A binder for this site on the Clostridium BppU family phage baseplate upper protein faced a mixed chemical problem. Exposed hydrophobic side chains lay among charged residues and loop backbone, so covering the greasy patches risked burying polar groups without a partner.

Target sequence, possibly a single domain of the protein: MKYSRSYDLKVDMLGVELLETLIRFKEFDINTSIINFELVANNRPITLEEGDKVLVSFKKENTITTQQLKIARYKSIENFINNDYQEVELKRKARTNIFTLALNNEIVNNFGSFVGEVIIANEEEESRLTSQPFTFYIEPSITPNNERG

Starting minibinder, 91 residues: GEEERKAAADDAELVRLVNRLEALVFEKGPKARTKADQLAVQESARLVLRSRGAIGYLRKHGGNYTPQEKRSVYQRHARAVRRLIRALEAI

This is the structural model for those sequences.
């Protein structure tokens, strides 16, 4: 039997305000730290098309970004925002607007405050929609972080 | 009608802002050397990309959205573009 710490979070794909959540996980709780995202757009269920991928992107708060600033035309501004984020494709719950994240080893091997966003991307259409940001917290373990695995 | 005229005016202003932005990115990007300059530009660029995505979604799936809801998102995008323009001009 597996035990899990699971949270439900409603996220607005058109919203801009930070969602300060009460989501808390434990460092090293691999694959049992779960967020179920309900995706909306102005309180309406999100509409998805064939070829849309749903991802979550997140980073630890207050991390100094080391990205090199790359010069691009407006349509290529994406090169300014890169690298210190991890992206994970979400699993869709059947035919719903609910998408699930189970935090993997690379995320739960860190502790502290994190900020994330849900992303709907379509490579064929070169489109990307990014949600309002949200927070979650990973509590430090009493076990030293030098053990990876 | 009136809503179409407002949308055309909003589009025209956005075109001017985007053209100004692209010129600045070309001119100023190589000059953004300090970490403070890079962070300011990166934060402002993030707001532009987020609001651009929202406009794209509404153009495609906005049939059930009010003109006011759509205009609010366009105005937010224009503000984000102006903010990025100011960040680049400060370099």
């Amino acid at each position: 039997m597996k035990y899990s710490r699971s949270y439900d979070l409603k996220v607005d794909m058109l919203g801009v305000e930070l969602l300060e959540t009460l989501i808390r996980f434990k460092e090293f709780d691999i694959n049992t730290s779960i967020i179920n995202f309900e995706l909306v757009a102005n309180n309406r269920p999100i509409t998805l098309e064939e070829g849309d991928k749903v991802l979550v992107s997140f980073k630890k708060e207050n991390t100094i970004t080391t990205q090199q600033l790359k010069i691009a035309r407006y349509k290529s501004i994406e090169n300014f925002i890169n690298n210190d984020y991890q992206e994970v494709e979400l699993k869709r719950k059947a035919r719903t607007n609910i998408f699930t994240l189970a935090l993997n080893n690379e995320i739960v091997n860190n502790f502290g405050s994190f900020v994330g966003e849900v992303i709907i991307a379509n490579e064929e259409e070169e489109s990307r929609l990014t949600s309002q940001p949200f927070t979650f917290y990973i509590e430090p373990s009493i076990t030293p972080n030098n053990e990876r695995g | 009608g009136e809503e179409e005229r407002k949308a055309a005016a909003d589009d025209a202003e956005l075109v001017r802002l985007v053209n100004r932005l692209e010129a600045l990115v070309f001119e100023k990007g190589p000059k953004a050397r300090t970490k403070a300059d890079q962070l300011a530009v990166q934060e402002s660029a993030r707001l532009v990309l987020r609001s651009r995505g929202a406009i794209g979604y509404l153009r495609k799936h906005g049939g059930n959205y009010t003109p006011q809801e759509k205009r609010s998102v366009y105005q937010r995008h224009a503000r984000a573009v102006r903010r990025l323009i100011r960040a680049l001009e400060a370099i």

The binder had three helices, with helix 2 supplying much of the interface. All structures and all shifts in binding described here were computed, and none was checked by experiment. Each mutation was made in the binder, on the best design so far, called the template.

## Mutant 1: Q38L

In the starting design, Q38 on helix 2 rested against target L69. Replacing it with leucine was predicted to stabilize the complex greatly, and the mutant became the template. The binder shifted, with L38 settling against target I64 and F80 and binder K35 and L39 reaching target N62, while some contacts with target A72, Y74 and I77 were lost. A nonpolar side chain probably suited the I64 and F80 patch, though the rearrangement may have mattered as much.

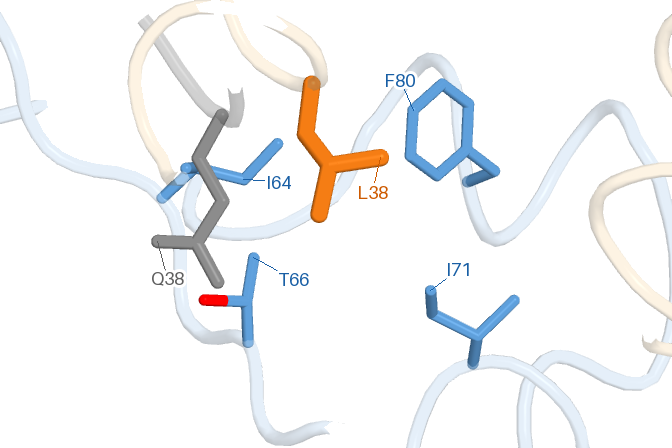
Q38L beside target I64, T66, I71 and F80, with the old side chain gray, the new one orange and target residues blue. Here and below, any dashes link polar atoms that lie close in one sampled model; the discussion ignores those that don't recur across predictions.

## Mutant 2: H61Y

Tyrosine replaced H61 of helix 2, which lay against target T47 and E49 and hydrogen-bonded to the latter. The mutation was expected to hurt badly and was dropped. No reliable binding pose emerged. The longer ring may have been unable to fit while preserving histidine's bond to the carboxylate.

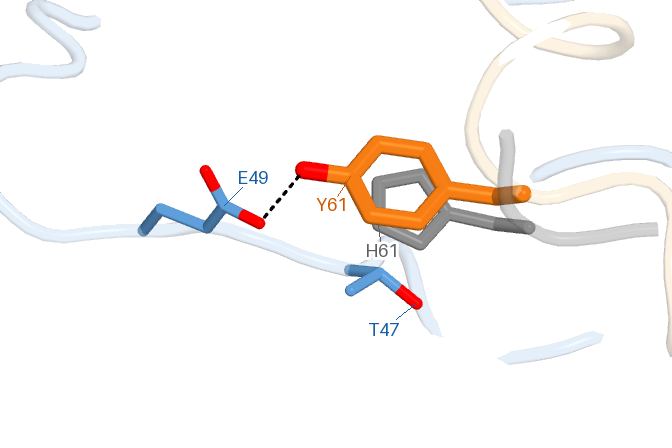
H61Y is shown with target T47 and E49.

## Mutant 3: V41I

V41I enlarged a helix 2 residue that touched target F80. Predicted stability was essentially unchanged, so the template stayed. Isoleucine met the same ring, while nearby contacts were both gained and lost, suggesting that valine already covered this spot adequately.

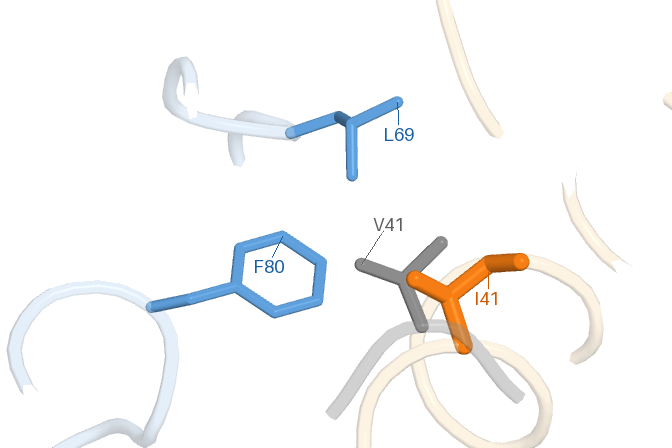
V41I appears alongside target L69 and F80.

## Mutant 4: A54F

The methyl group of A54, on helix 2, sat against target L14. Phenylalanine here was predicted to destabilize the complex severely, and alanine was kept. The mutant could not be placed on the target with confidence, plausibly because a ring needed more room than this close approach allowed.

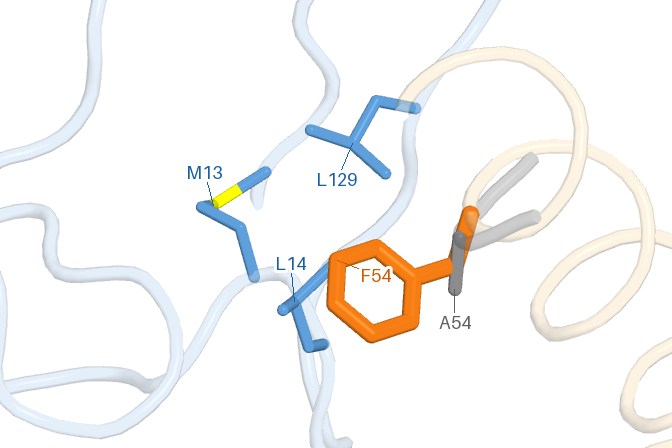
A54F is overlaid on the template's pose near target M13, L14 and L129.

## Mutant 5: R50L

R50 on helix 2 formed a salt bridge with target E117, hydrogen-bonded to the backbone of target S131 and touched target V16, T130 and P133. Exchanging it for leucine was expected to hurt greatly, and the template was retained. Leucine reached only V16 and T130 on the target, and the binder moved. Losing arginine's charge, reach and hydrogen-bond donors was the likely cause.

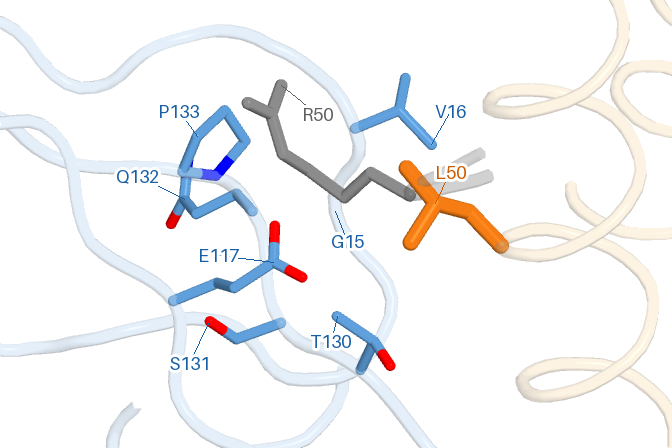
R50L is drawn among target residues including V16, E117, T130, S131 and P133.

## Mutant 6: L39Y

L39 on helix 2, in contact with target N62 and I64, was changed to tyrosine. This was predicted to destabilize the complex and was not kept. Tyrosine held on to target I64 alone, and the pose shifted. Binder K35 and Q42 lost hydrogen bonds to the target's N62 backbone and K59, respectively. The bulky ring may have forced an adjustment that new packing elsewhere did not repay.

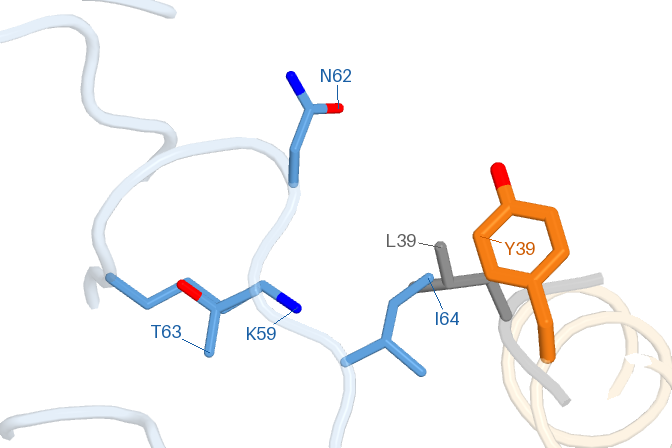
L39Y is shown with target K59, N62, T63 and I64.

## Mutant 7: L24A

L24A shortened a helix 1 residue that had no consistent contact with the target. It was expected neither to help nor to hurt, and the template stood. Alanine also stayed clear of the target, which probably explained the indifference.

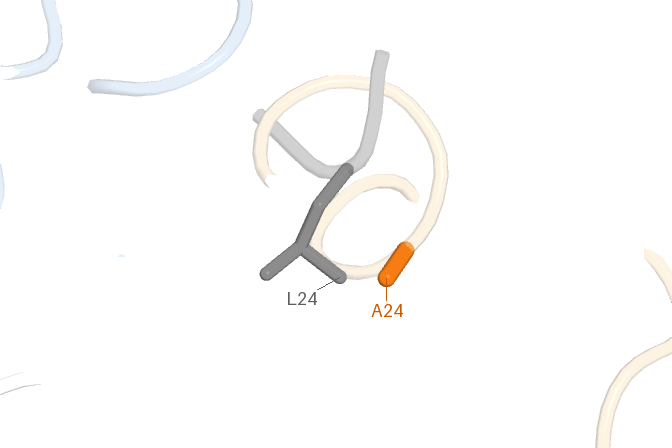
L24A is shown with no target residue near enough to draw.

## Mutant 8: L39Q

Glutamine was tried in place of L39, the helix 2 neighbor of target N62 and I64. The mutation was predicted to stabilize the complex, making Q38L/L39Q the template. Q39 touched only target I64, but binder V25 and F26 gained contact with target I77, and binder A45 with target F80. Tyrosine had also given up target N62, so that loss did not separate the two. A slim, flexible amide may have let the helices settle better against the target's hydrophobic helix.

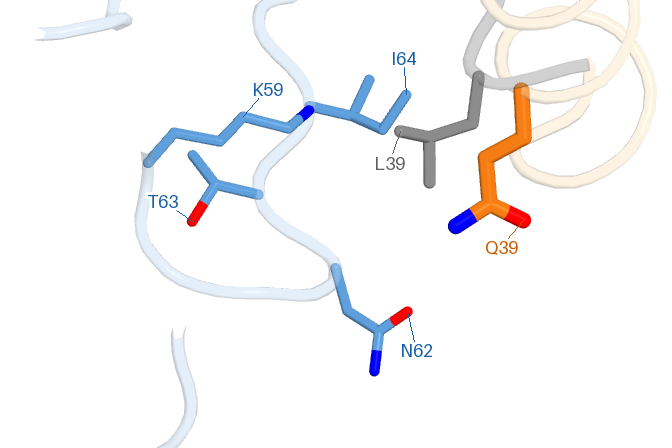
L39Q appears beside target K59, N62, T63 and I64.

## Mutant 9: F26L

F26 on helix 1 spread across target K75, S76, I77 and F80. Leucine in its place was expected to hurt severely and was discarded. It reached only target K75, and binder A45 lost target I77. Reduced hydrophobic coverage was a possible contributor, but the contacts alone did not establish the cause.

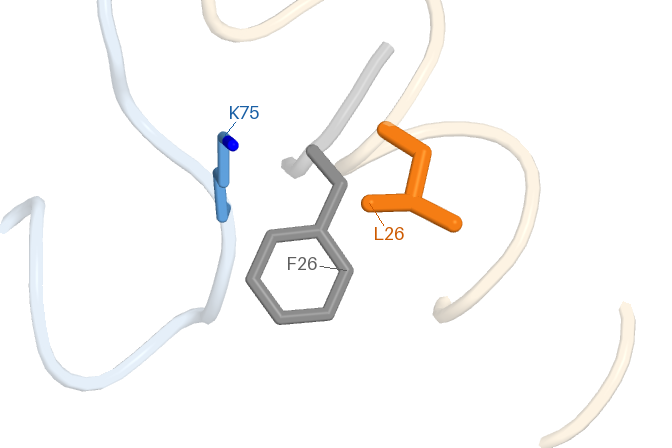
F26L is drawn with target K75.

## Mutant 10: F26W

F26W put a larger ring at the same position, over target K75, S76, I77 and F80. The complex was predicted to be about as stable as before, and phenylalanine stayed. On the target, tryptophan kept S76 and I77 but traded K75 and F80 for I71 and Y74, apparently an even exchange.

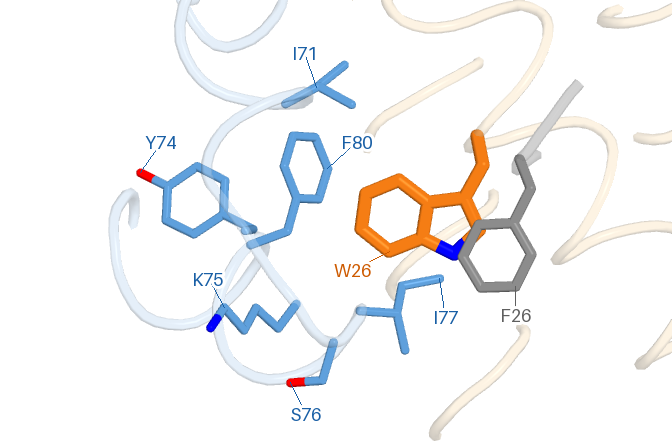
F26W is shown among target I71, Y74, K75, S76, I77 and F80.

## Mutant 11: N64L

N64, in the loop after helix 2, hydrogen-bonded through its backbone to target R44. A leucine there was predicted to destabilize the complex greatly and was not adopted. The backbone bond survived, so the contacts did not explain the result. Asparagine can adopt turn conformations that leucine disfavors, and the loop may have depended on that.

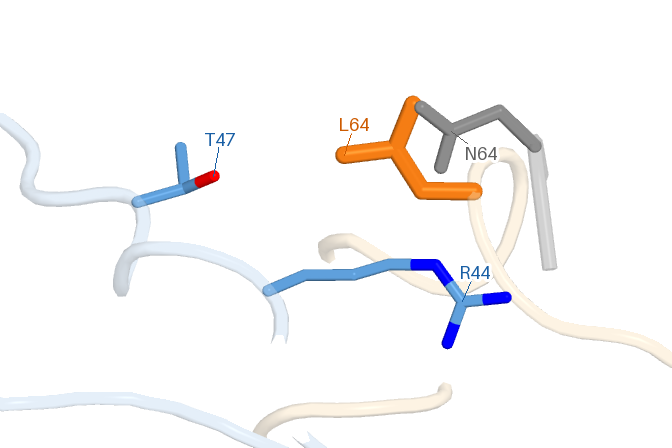
N64L appears with target R44 and T47.

## Mutant 12: Y57H

Y57 on helix 2 nestled among target L14, A41, I46 and L129 and hydrogen-bonded to both the backbone and side chain of target T47. Substituting histidine was expected to hurt badly, leaving the template unchanged. The mutant had no dependable pose. A shorter, more polar ring probably could neither fill the hydrophobic space nor reach the same polar partners.

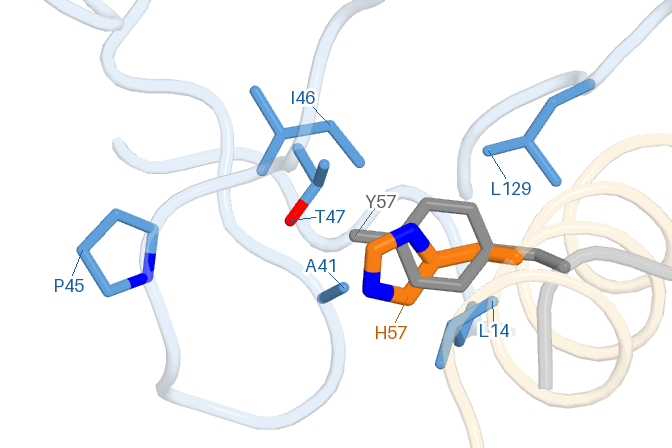
Y57H is overlaid on the template's pose with target L14, A41, I46, T47 and L129.

## Mutant 13: R46A

R46A removed most of a helix 2 side chain that lay along target I81 and Y85 and formed a salt bridge with target E117. Predicted stability hardly moved, and the template was kept. Alanine merely grazed target I81, and binder R50 lost contact with target V16. The salt bridge may have been dispensable because binder R50 also paired with that glutamate.

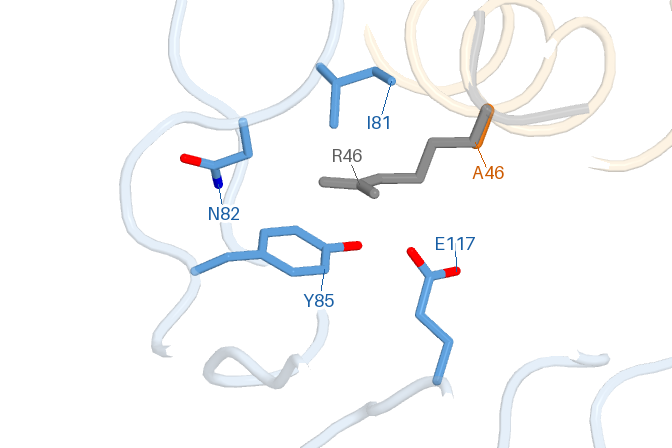
R46A is shown beside target I81, N82, Y85 and E117.

## Mutant 14: R46T

The same arginine, with its contacts to target I81, Y85 and E117, was changed to threonine. This was also expected to make little difference and was not carried forward. Threonine only brushed target I81 and E117, and binder R76 lost its salt bridge to target D12. The result reinforced the inference that arginine at position 46 added little net benefit.

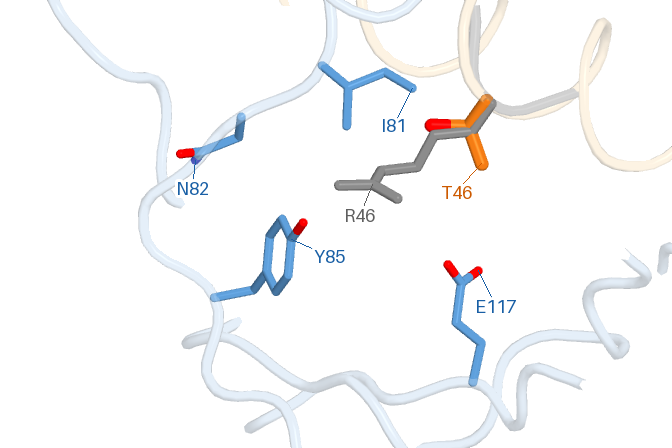
R46T is drawn with target I81, N82, Y85 and E117.

## Mutant 15: F26T

Threonine replaced the helix 1 ring of F26, which covered target K75, S76, I77 and F80. It was predicted neither to stabilize nor to destabilize the complex appreciably, so the template remained. Like leucine, it touched only target K75. Elsewhere, binder K35 gained target I64 and binder A45 lost target F80. Losing the ring's contacts therefore could not by itself account for the leucine result, and the difference remained unexplained.

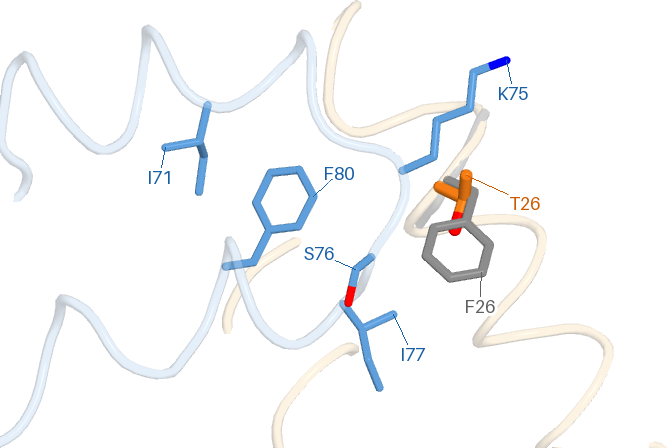
F26T appears among target I71, K75, S76, I77 and F80.

## Mutant 16: Y57M

Y57M placed a flexible, nonpolar chain where the helix 2 tyrosine had bonded to target T47 and contacted target L14, A41, I46 and L129. A large destabilization of the complex was predicted, and tyrosine was retained. As with histidine, no trustworthy pose was found. Together, the two mutants suggested that this spot needed both the ring's bulk and a well-placed hydroxyl, though neither mutant separated those roles.

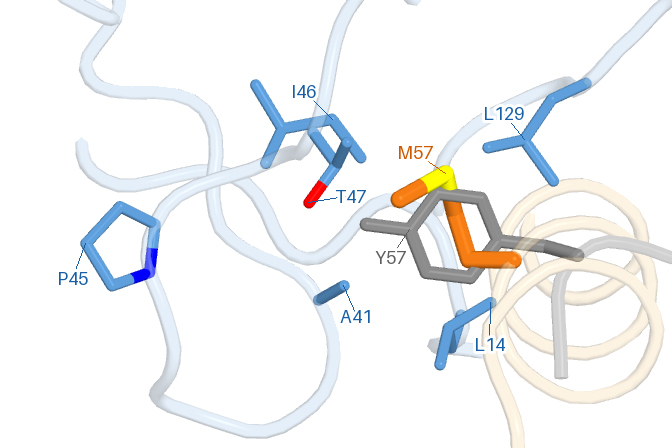
Y57M is overlaid on the template's pose near target L14, A41, I46, T47 and L129.

## Mutant 17: A45G

A45 on helix 2 faced target I77, F80 and I81. Reducing it to glycine was expected to be roughly neutral, and the template was unchanged. Glycine made only glancing contact with those residues, while neighboring binder positions gained and lost contacts on the same patch. That redistribution may have offset the missing methyl group.

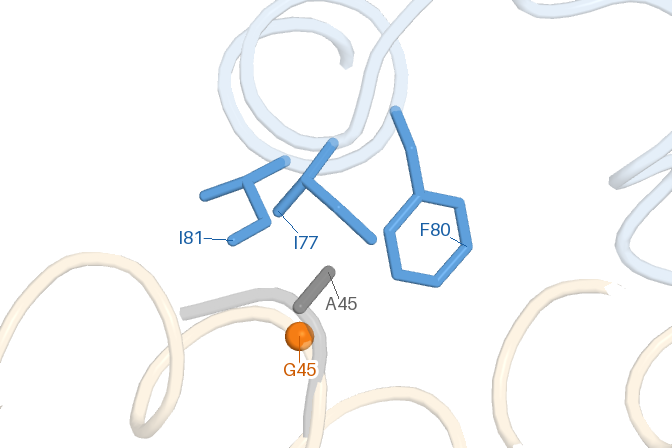
A45G is shown with target I77, F80 and I81.

## Mutant 18: A80M

Binder A80, on helix 3, just reached target V16 before being lengthened to methionine. The mutation was expected neither to help nor to hurt and was not kept. Methionine lay against target V16 and E17, but covering a partly charged surface may only have repaid the cost of ordering a flexible side chain.

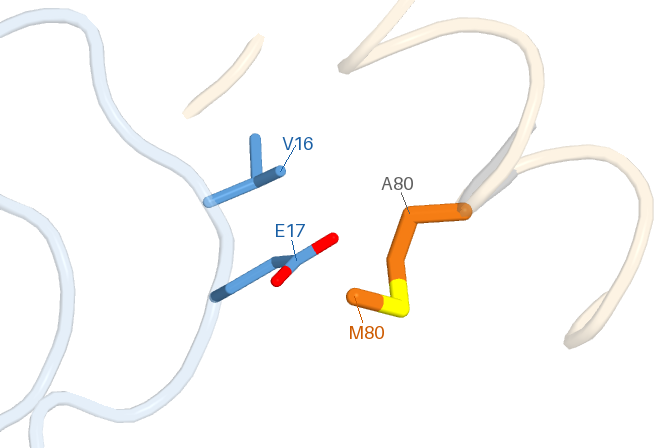
A80M appears next to target V16 and E17.

## Mutant 19: L38Q

L38Q restored the starting residue on helix 2, where the template's leucine touched target I64. Predicted stability stayed about the same, so leucine remained. Glutamine contacted target I64 and L69. The large predicted benefit of Q38L thus seemed to depend on context: with binder Q39 present, leucine may no longer have been needed to seat this end of the helix.

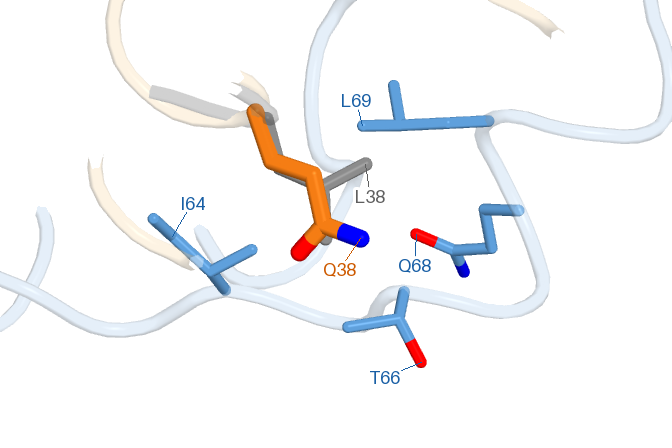
L38Q is drawn with target I64, T66, Q68 and L69.

## The resulting design

The best design overall was Q38L/L39Q. Its interface was modelled with confidence, and its complex was predicted to be far more stable than that of the starting design.

Final sequence: GEEERKAAADDAELVRLVNRLEALVFEKGPKARTKADLQAVQESARLVLRSRGAIGYLRKHGGNYTPQEKRSVYQRHARAVRRLIRALEAI

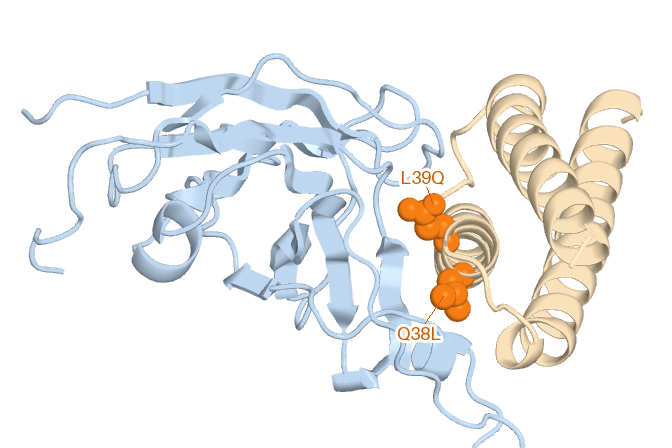
The whole final complex is shown with the target pale blue, the binder pale orange and the side chains changed by Q38L/L39Q as orange spheres.

## What this target wanted

The predictions favored a binder anchored through helix 2. Binder position 57 called for tyrosine, with its ring among target L14, A41, I46 and L129 and hydrogen bonds to target T47. Binder position 50 favored arginine, reaching target E117 and the S131 backbone. Binder position 61 favored histidine beside target E49, and position 54 a small side chain against target L14. In the following binder loop, asparagine at 64 was strongly preferred to leucine.

The predicted gains came from binder positions 38 and 39, near target I64. Glutamine was the best residue tried at 39, and once it was present, either leucine or glutamine served at 38. The target's I77, F80 and I81 patch was covered mostly by nonpolar side chains, with latitude at binder positions 41, 45 and 46. Binder position 26 accepted phenylalanine, tryptophan or threonine but not leucine, so no simple size rule applied.

The predictions argued against large aromatic replacements at binder positions 39, 54 and 61, and against trading the hydrogen-bonding side chains at 50 and 57 for purely nonpolar ones. Extra hydrophobic bulk at binder positions 26, 41 and 80 brought no predicted gain.